# Minibinder edits against a bacterial OsmC family protein

Target, a bacterial OsmC family protein: MSTSLRTYETHARTTPVFGRVLVSSRNHHIVVDGPVGNGCPGEALTPPEIFLGAVASCGAELISVIARDEKVPLGGVEVTVTGSVDRSRQPRTDVTLFNSVHVDITLSGTDGAKAAALVEGFKRR

Starting minibinder, 91 residues: GSTFSMTYNGIAFLAFVFNRFAGPDPDDEDVEELYELLDESEDGSEEGDDEMLELMERIYEKYPHRYSPHMRAFFSFLLEQARSFLEAQRQ

Co-folded model of the target and the binder:
């Protein structure tokens, strides 16, 4: 694979159930849904939750990679990402952006000084 | 275990996403300054928002060859939304 360009492709298609969408990439599939308030089933993660989940999982994976590469003992990583929306403070009514995002990272199985170093490494990469 | 927390306002969060996808060049003064502002904004402060937007715009314009046409359209949209977001916060 070229070191200068990487391409990712995903597909999303609607299903006969309003709001229920099938998303796929390569041979993997997930169901994405919407809130009940929009008439959706409310039985799967919504697009904003999937986006925040990508942020959280990227953080957890990167911290684990740094720990492995630097030979720091690490028992586990938990990342919680909370996005807040204030509709009265949006630039457009047809666009919704997070007004704030809060990130909590919990590391287990390592000491506090090493944990802080891992999180700093995550922030820089 | 140990717990760490960061809070980013909307502009700072867009800068965080921008840094992740723009592939920072560690030798670039604008990229380094953006990292510093982002680090200072982990308490949700809006103080550096204007500078962050300016830095993102300069970095985006400085390296146009780094992005495909699709990525250029995406970053242009992102920066336009960030500017609109800043104006809405100021009222």
């Amino acid at each position: 694979m070229s070191t200068s360009l990487r391409t990712y492709e995903t597909h999303a298609r609607t299903t006969p159930v309003f709001g229920r969408v099938l998303v796929s990439s390569r041979n993997h599939h997930i169901v994405v849904d919407g809130p009940v308030g929009n008439g959706c089933p409310g039985e799967a993660l919504t697009p904003p939750e999937i986006f925040l989940g990508a942020v959280a999982s990227c953080g957890a994976e990167l911290i684990s990679v740094i720990a492995r590469d630097e030979k720091v003992p690490l028992g586990g990583v938990e990342v919680t990402v909370t996005g807040s929306v204030d509709r009265s403070r949006q630039p457009r009514t047809d666009v919704t952006l997070f007004n704030s995002v809060h990130v909590d990272i919990t590391l287990s199985g390592t000491d506090g000084a090493k944990a802080a170093a891992l999180v700093e490494g995550f922030k820089r990469r | 275990g140990s717990t760490f927390s960061m809070t980013y306002n909307g502009i700072a969060f867009l800068a965080f996403v921008f840094n992740r996808f723009a592939g920072p060049d560690p030798d670039d003064e604008d990229v380094e300054e953006l990292y510093e502002l982002l680090d200072e904004s982990e308490d949700g402060s809006e103080e550096g928002d204007d500078e962050m937007l300016e830095l993102m715009e300069r970095i985006y314009e400085k390296y146009p060859h780094r992005y495909s046409p699709h990525m250029r359209a995406f970053f242009s949209f992102l920066l336009e939304q960030a500017r609109s977001f800043l104006e809405a916060q100021r009222q």

The site centres on a target strand running from Asn99 to Ser108, which pairs with the binder's N-terminal strand. Binder helices 1 and 2 meet the target's Phe51 and its C-terminal stretch from Glu120 to Arg125, while helix 4 lies by the target loop around Pro91.

All structures and binding changes here come from computational prediction, and none is a laboratory measurement. Each variant edits the current lead, initially the starting binder, and is compared with it.

## Phe4Leu + Asp39Leu + Glu42Lys

Phe4, in the binder's strand, rests against target Ala115, Ala116 and Val119. Asp39 sits near the like-charged target Glu120, and Glu42 forms a salt bridge with target Lys123.

The variant is predicted to be damaging and is dropped. It has no reliable bound structure, so any cause is conjecture: leucine may cover the hydrophobic patch less well, or Lys42 may repel its former partner.

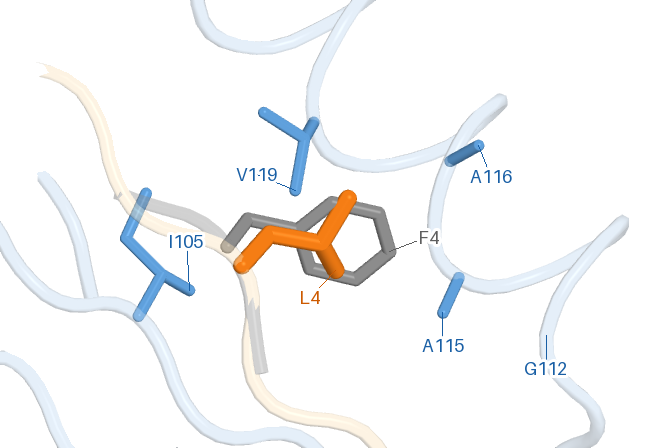
Phe4Leu near target Ala115, Ala116 and Val119, with the old side chain gray, the new one orange and target residues blue. In every panel, a dashed line is a polar contact in that particular model; the discussion ignores those that don't recur across predictions.

## Gly23Lys + Gln81Asn

Gly23, in a binder loop, has no consistent target contact. Gln81 in helix 4 grazes target Pro91, Arg92 and Val95.

Together the edits are predicted to be beneficial, and the variant becomes the current lead. Lys23 hydrogen-bonds to the backbone of target Arg124, while Asn81 makes no lasting contact. Binder Tyr35 and Phe85 also pick up target Glu120 and Leu97, respectively. The longer reach at position 23 may help, but neither edit is tested alone.

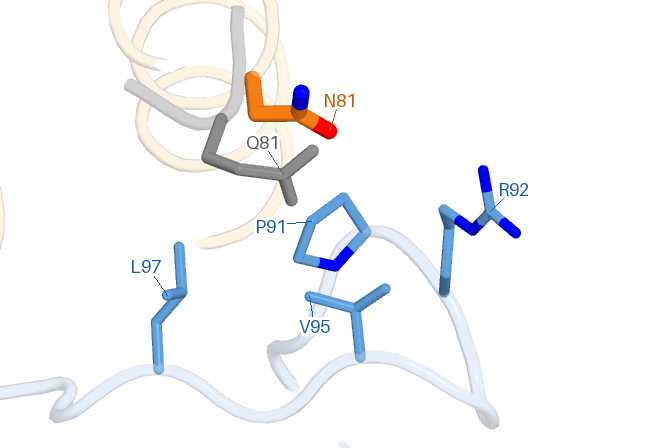
Gln81Asn beside target Pro91, Arg92, Val95 and Leu97.

## Gly10Gln + Arg20Phe

Both positions are in helix 1. Gly10 makes a backbone hydrogen bond with target Asn99, and Arg20 lies against target Arg125 and bonds to its backbone.

This pair is predicted to be strongly deleterious, with no dependable placement of the binder. A side chain at position 10 may crowd the end of the paired strands, and a phenyl ring cannot donate arginine's hydrogen bond. The lead is unchanged.

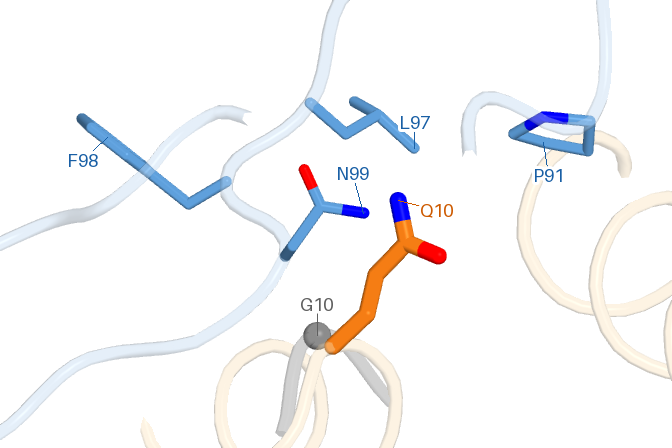
Gly10Gln near target Leu97, Phe98 and Asn99.

## Phe13Trp + Arg20Ser + Gln89Ile

Phe13 in helix 1 contacts target Phe51 and Val101, and Arg20 holds target Arg125. Binder Gln89, in helix 4, has a backbone hydrogen bond with target Arg89.

The combination is predicted to be damaging and is set aside. Trp13 keeps the old contacts and adds target Phe98, while Ile89 leans on target Arg89 without the hydrogen bond. Ser20 only brushes target Arg125, so the lost polar contacts may outweigh the added hydrophobic ones.

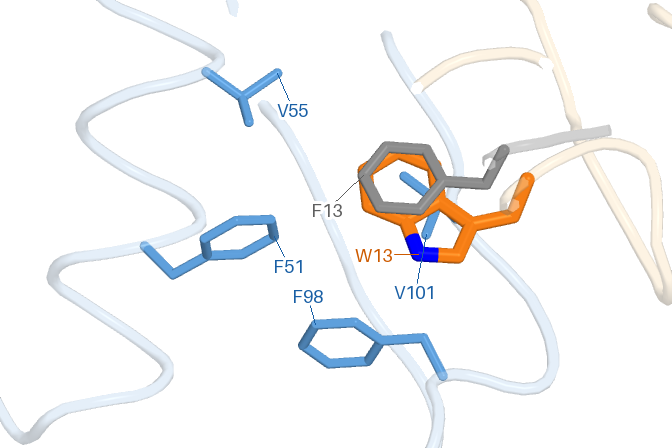
Phe13Trp among target Phe51, Val55, Phe98 and Val101.

## Ser5Asn + Tyr35Lys + Glu46Asp

Ser5 in the strand hydrogen-bonds to target Asp104. Tyr35 in helix 2 bonds to target Glu120 and lies across Lys123 and Arg124. The loop residue Glu46 skims target Arg89.

These edits are predicted to be neutral, so the lead stays. Asn5 rests against target His102 and Asp104, Lys35 bonds to the backbone of target Arg124, and Asp46 makes no regular contact. Binder Asp39 replaces Glu32 as the salt-bridge partner of target Arg124. Gains and losses may simply cancel.

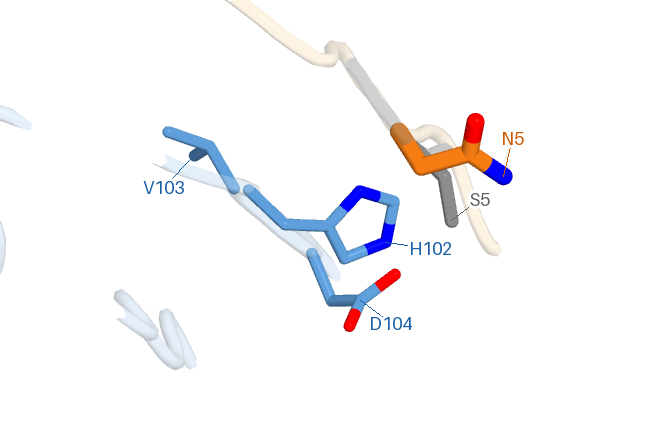
Ser5Asn opposite target His102, Val103 and Asp104.

## Arg20Lys

Arg20 touches target Arg125 and hydrogen-bonds to its backbone.

The edit is predicted to be advantageous and is carried forward. Lys20 bonds to the backbones of target Phe122 and Lys123 and contacts Phe122 and Arg125. Carbonyls at the end of a helix lack their usual partners, and lysine's compact ammonium group probably caps them better than arginine does. Neither phenylalanine nor serine offers a long, charged donor.

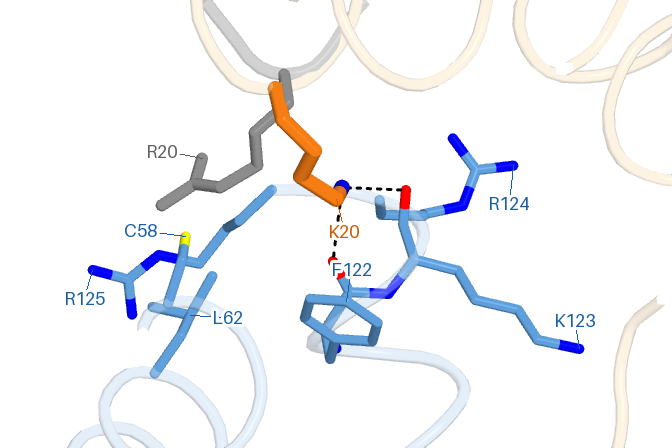
Arg20Lys near target Phe122, Lys123, Arg124 and Arg125.

## Ser5His + Asn9Tyr + Asn81Trp

Ser5 bonds to target Asp104. Asn9, at the end of the binder's strand, lightly touches target Asn99 and Ser100, and Asn81 grazes the target's Pro91 loop.

A severely damaging effect is predicted, and the variant is discarded. No trustworthy complex emerges. Each edit swaps a small polar side chain for a ring, so crowding is plausible, though its location is unknown.

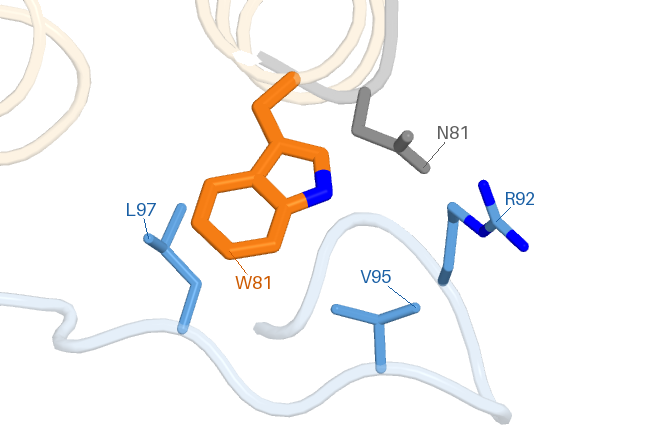
Asn81Trp beside target Arg92, Val95 and Leu97.

## Tyr8Gln + Phe77Met

Tyr8 pairs through its backbone with target Val101. Phe77 in helix 4 sits against target Val95.

The pair is predicted to be highly deleterious and is not kept. The bound arrangement is uncertain. Both edits replace an aromatic ring with a flexible chain, which could loosen the interface or the binder's own fold.

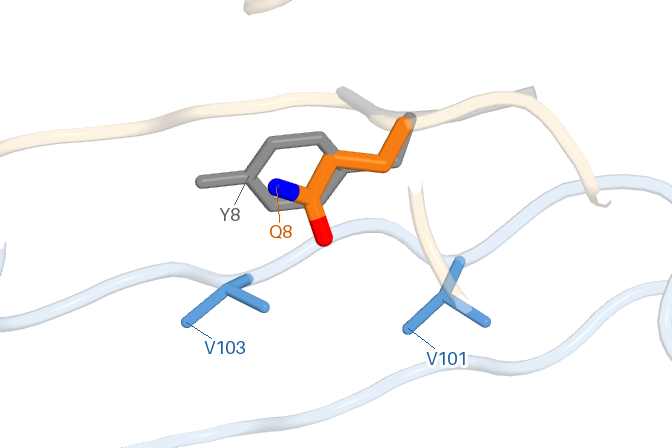
Tyr8Gln near target Val101 and Val103.

## Gly1Ser + Tyr35Phe + Ala88Leu

Gly1 brushes target Leu107. Tyr35 bonds to target Glu120 and covers Lys123 and Arg124, while Ala88 in helix 4 has no persistent contact.

The set is predicted to be beneficial and becomes the current lead. Ser1 meets target Ser108, and Phe35 gives up the hydrogen bond but keeps the other contacts. Leu88 reaches target Arg89 and Pro91, and binder Glu80 and Asn81 now engage target Arg92. A better-seated helix 4 is a likely explanation, although the credit cannot be divided among the edits.

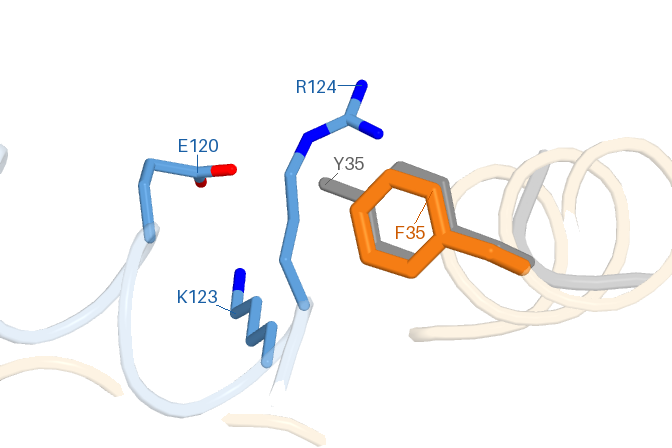
Tyr35Phe beside target Glu120, Lys123 and Arg124.

## Met6Leu + Lys23Phe

Met6 pairs with the target strand at His102 and Val103, and its side chain contacts target Val103 and Lys123. Lys23 now only grazes target Arg124 and Arg125.

Prediction marks this variant as strongly damaging, and the lead stands. Leu6 keeps the backbone bonds but loses side-chain contact with target Val103, and Phe23 finds no stable partner. Helix 4 also loses its bonds to target Arg92. Branched leucine may fit less well than flexible methionine, though Phe23 could contribute.

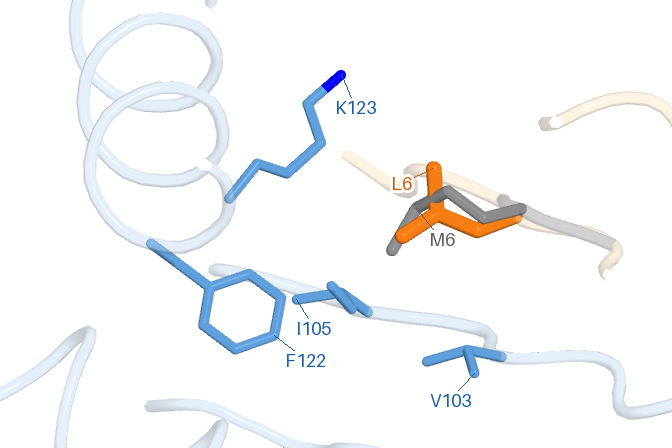
Met6Leu among target Val103, Ile105, Phe122 and Lys123.

## Ser2Asn

Ser2 pairs through its backbone with target Leu107.

The edit is predicted to be tolerated, with no clear gain, and is not adopted. Asn2 keeps the pairing and adds contact with target Ala115, while binder Lys20 loses its packing against target Phe122. The backbone probably does most of the work here.

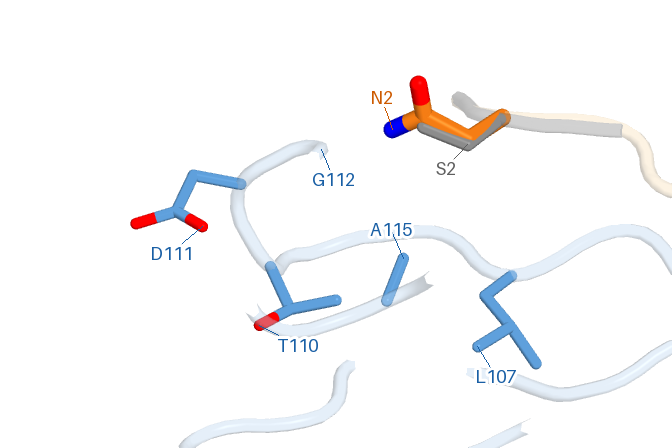
Ser2Asn near target Leu107, Gly112 and Ala115.

## Phe4Met + Leu88Gln

Phe4 covers target Ala115, Ala116 and Val119. Leu88 lies against target Arg89 and Pro91.

These edits are predicted to be deleterious and are left behind. Met4 retains the same partners, but Gln88 only skims target Gln90 and Pro91, and the bonds to target Arg92 disappear. A polar side chain may seat helix 4 less well, though the missing ring at position 4 could also matter.

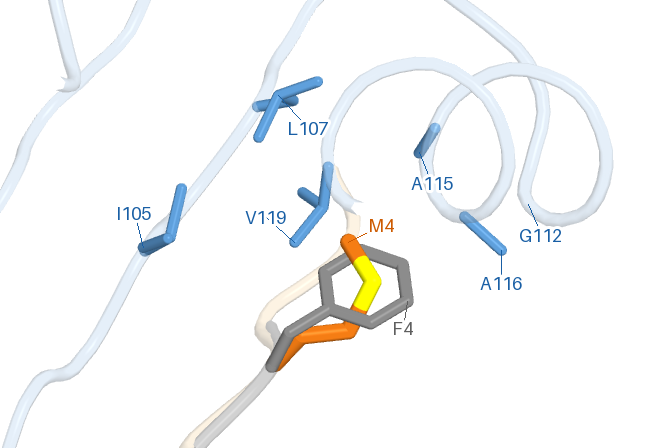
Phe4Met near target Ile105, Ala115, Ala116 and Val119.

## Met6Ser

The Met6 side chain lies against target Val103 and Lys123.

On its own, this edit is predicted to be severely damaging, so methionine stays. Ser6 preserves the backbone bonds but loses both side-chain contacts. Strand pairing thus seems insufficient without a long nonpolar side chain here, which also fits the leucine variant.

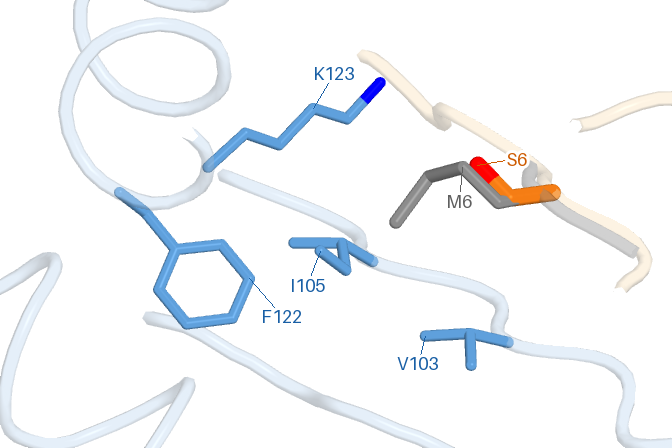
Met6Ser among target Val103, Ile105, Phe122 and Lys123.

## Ser2Ala + Asn9Ile + Phe77Leu

Ser2 pairs with target Leu107, Asn9 brushes target Asn99 and Ser100, and Phe77 contacts target Val95.

The predicted effect is strongly deleterious, and the variant is dropped. Ala2 and Ile9 keep the old contacts, whereas Leu77 leaves target Val95 and just grazes Arg92. Losing this ring is a suspect, as in the Phe77Met variant, but such small contact changes do not fully explain the result.

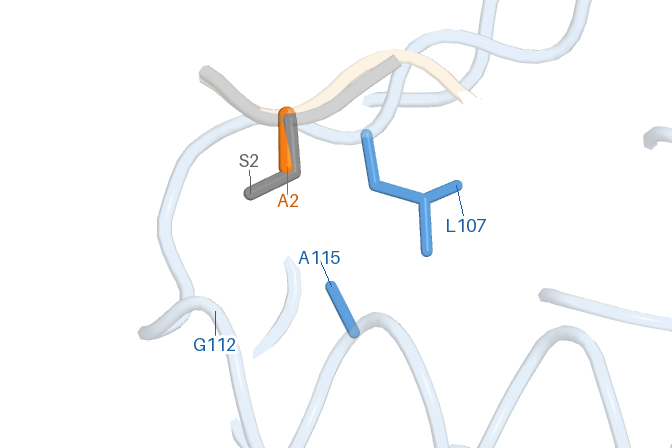
Ser2Ala near target Leu107, Gly112 and Ala115.

## Asn9Tyr + Phe13Ile

Asn9 sits lightly against target Asn99 and Ser100. Phe13 spans target Phe51 and Val101.

This variant is predicted to be highly damaging and leaves the lead in place. Its binding mode is unresolved. Isoleucine may underfill the hydrophobic patch, but Asn9Tyr appears in another strongly disfavored variant and could equally be responsible.

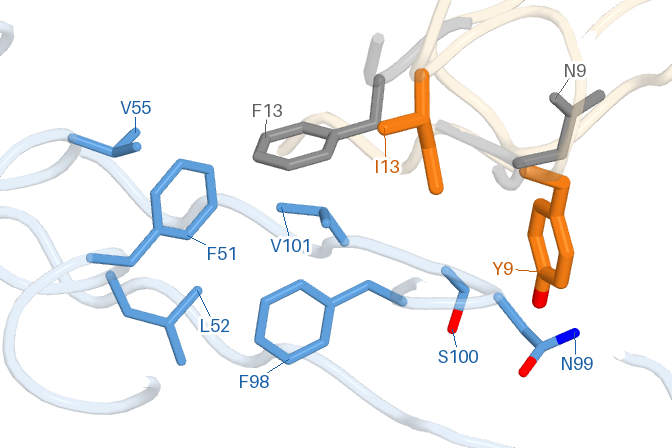
Phe13Ile and Asn9Tyr near target Phe51, Asn99, Ser100 and Val101.

## Phe4Met + Phe85Ile

Phe4 rests on the target helix at Ala115, Ala116 and Val119. Phe85 in helix 4 contacts target Pro91 and Leu97.

A large deleterious effect is predicted, and neither edit is kept. Both new residues retain their partners, yet binder Glu80 and Asn81 let go of target Arg92. Isoleucine's different shape may shift helix 4, although the other Phe4Met variant loses the same bonds.

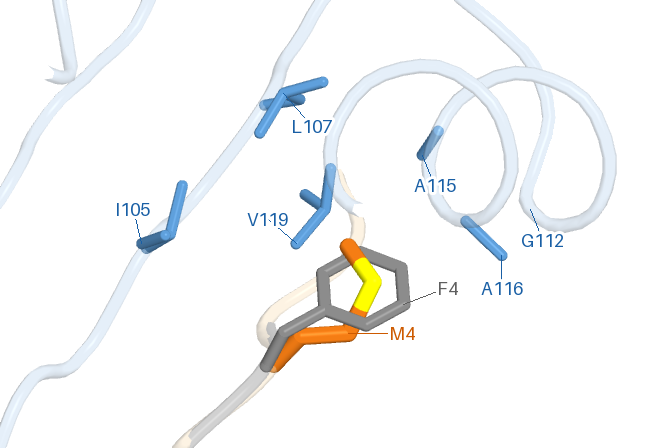
Phe4Met beside target Leu107, Ala115, Ala116 and Val119.

## Val17Leu + Ser84Ala

Val17 in helix 1 has no consistent target contact. Ser84 in helix 4 touches target Pro91.

The pair is predicted to be advantageous and becomes the current lead. Leu17 reaches target Phe51, extending the hydrophobic contact made by binder Phe13, and Ala84 stays against target Pro91. Both new residues also favor helices more than the old ones, so either edit may help.

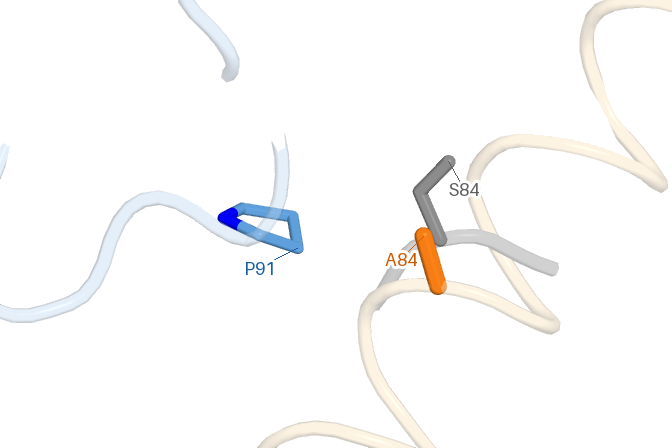
Ser84Ala against target Pro91.

## The resulting design

The best design overall carries Gly1Ser + Val17Leu + Arg20Lys + Gly23Lys + Tyr35Phe + Gln81Asn + Ser84Ala + Ala88Leu. It is predicted to bind far better than the starting binder, and its interface is modelled with confidence.

Final sequence: SSTFSMTYNGIAFLAFLFNKFAKPDPDDEDVEELFELLDESEDGSEEGDDEMLELMERIYEKYPHRYSPHMRAFFSFLLENARAFLELQRQ

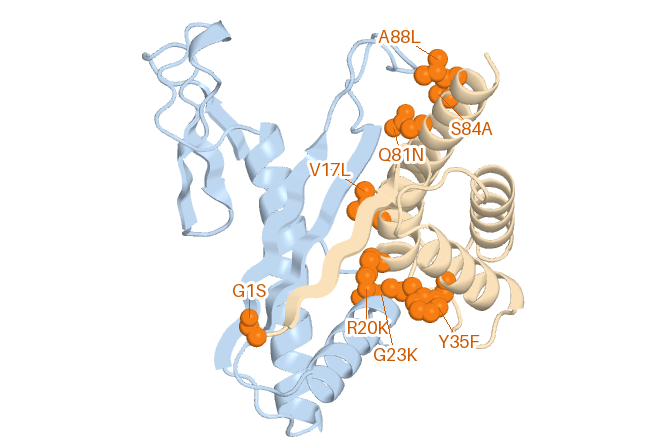
The final complex, with the target pale blue, the binder pale orange and side chains that differ from the start shown as orange spheres.

## What the target wants

The predictions favor a binder strand paired along target Asn99 to Leu107 and backed by hydrophobic side chains. Met6 against target Val103 and Lys123 has the most direct support. Phe4 covers the target helix around Ala116, while Phe13 and Leu17 meet target Phe51.

At the target's C-terminal end, the predictions favor lysine at binder position 20 to cap the backbone. Binder Glu32 and Glu42 complement target Arg124 and Lys123, with Phe35 lying across both. At the target's Pro91 loop, the favored helix 4 presents nonpolar Phe77, Ala84, Phe85 and Leu88, with Glu80 and Asn81 holding target Arg92.

Binder position 2 accepts asparagine, and the combined edit at 5, 35 and 46 is predicted to be neutral. The clearest thing to avoid is a small polar residue at position 6. Replacing Gly10, Asn9 or the aromatics at 4, 8, 13, 77 and 85 also looks risky, though that evidence comes only from combined edits.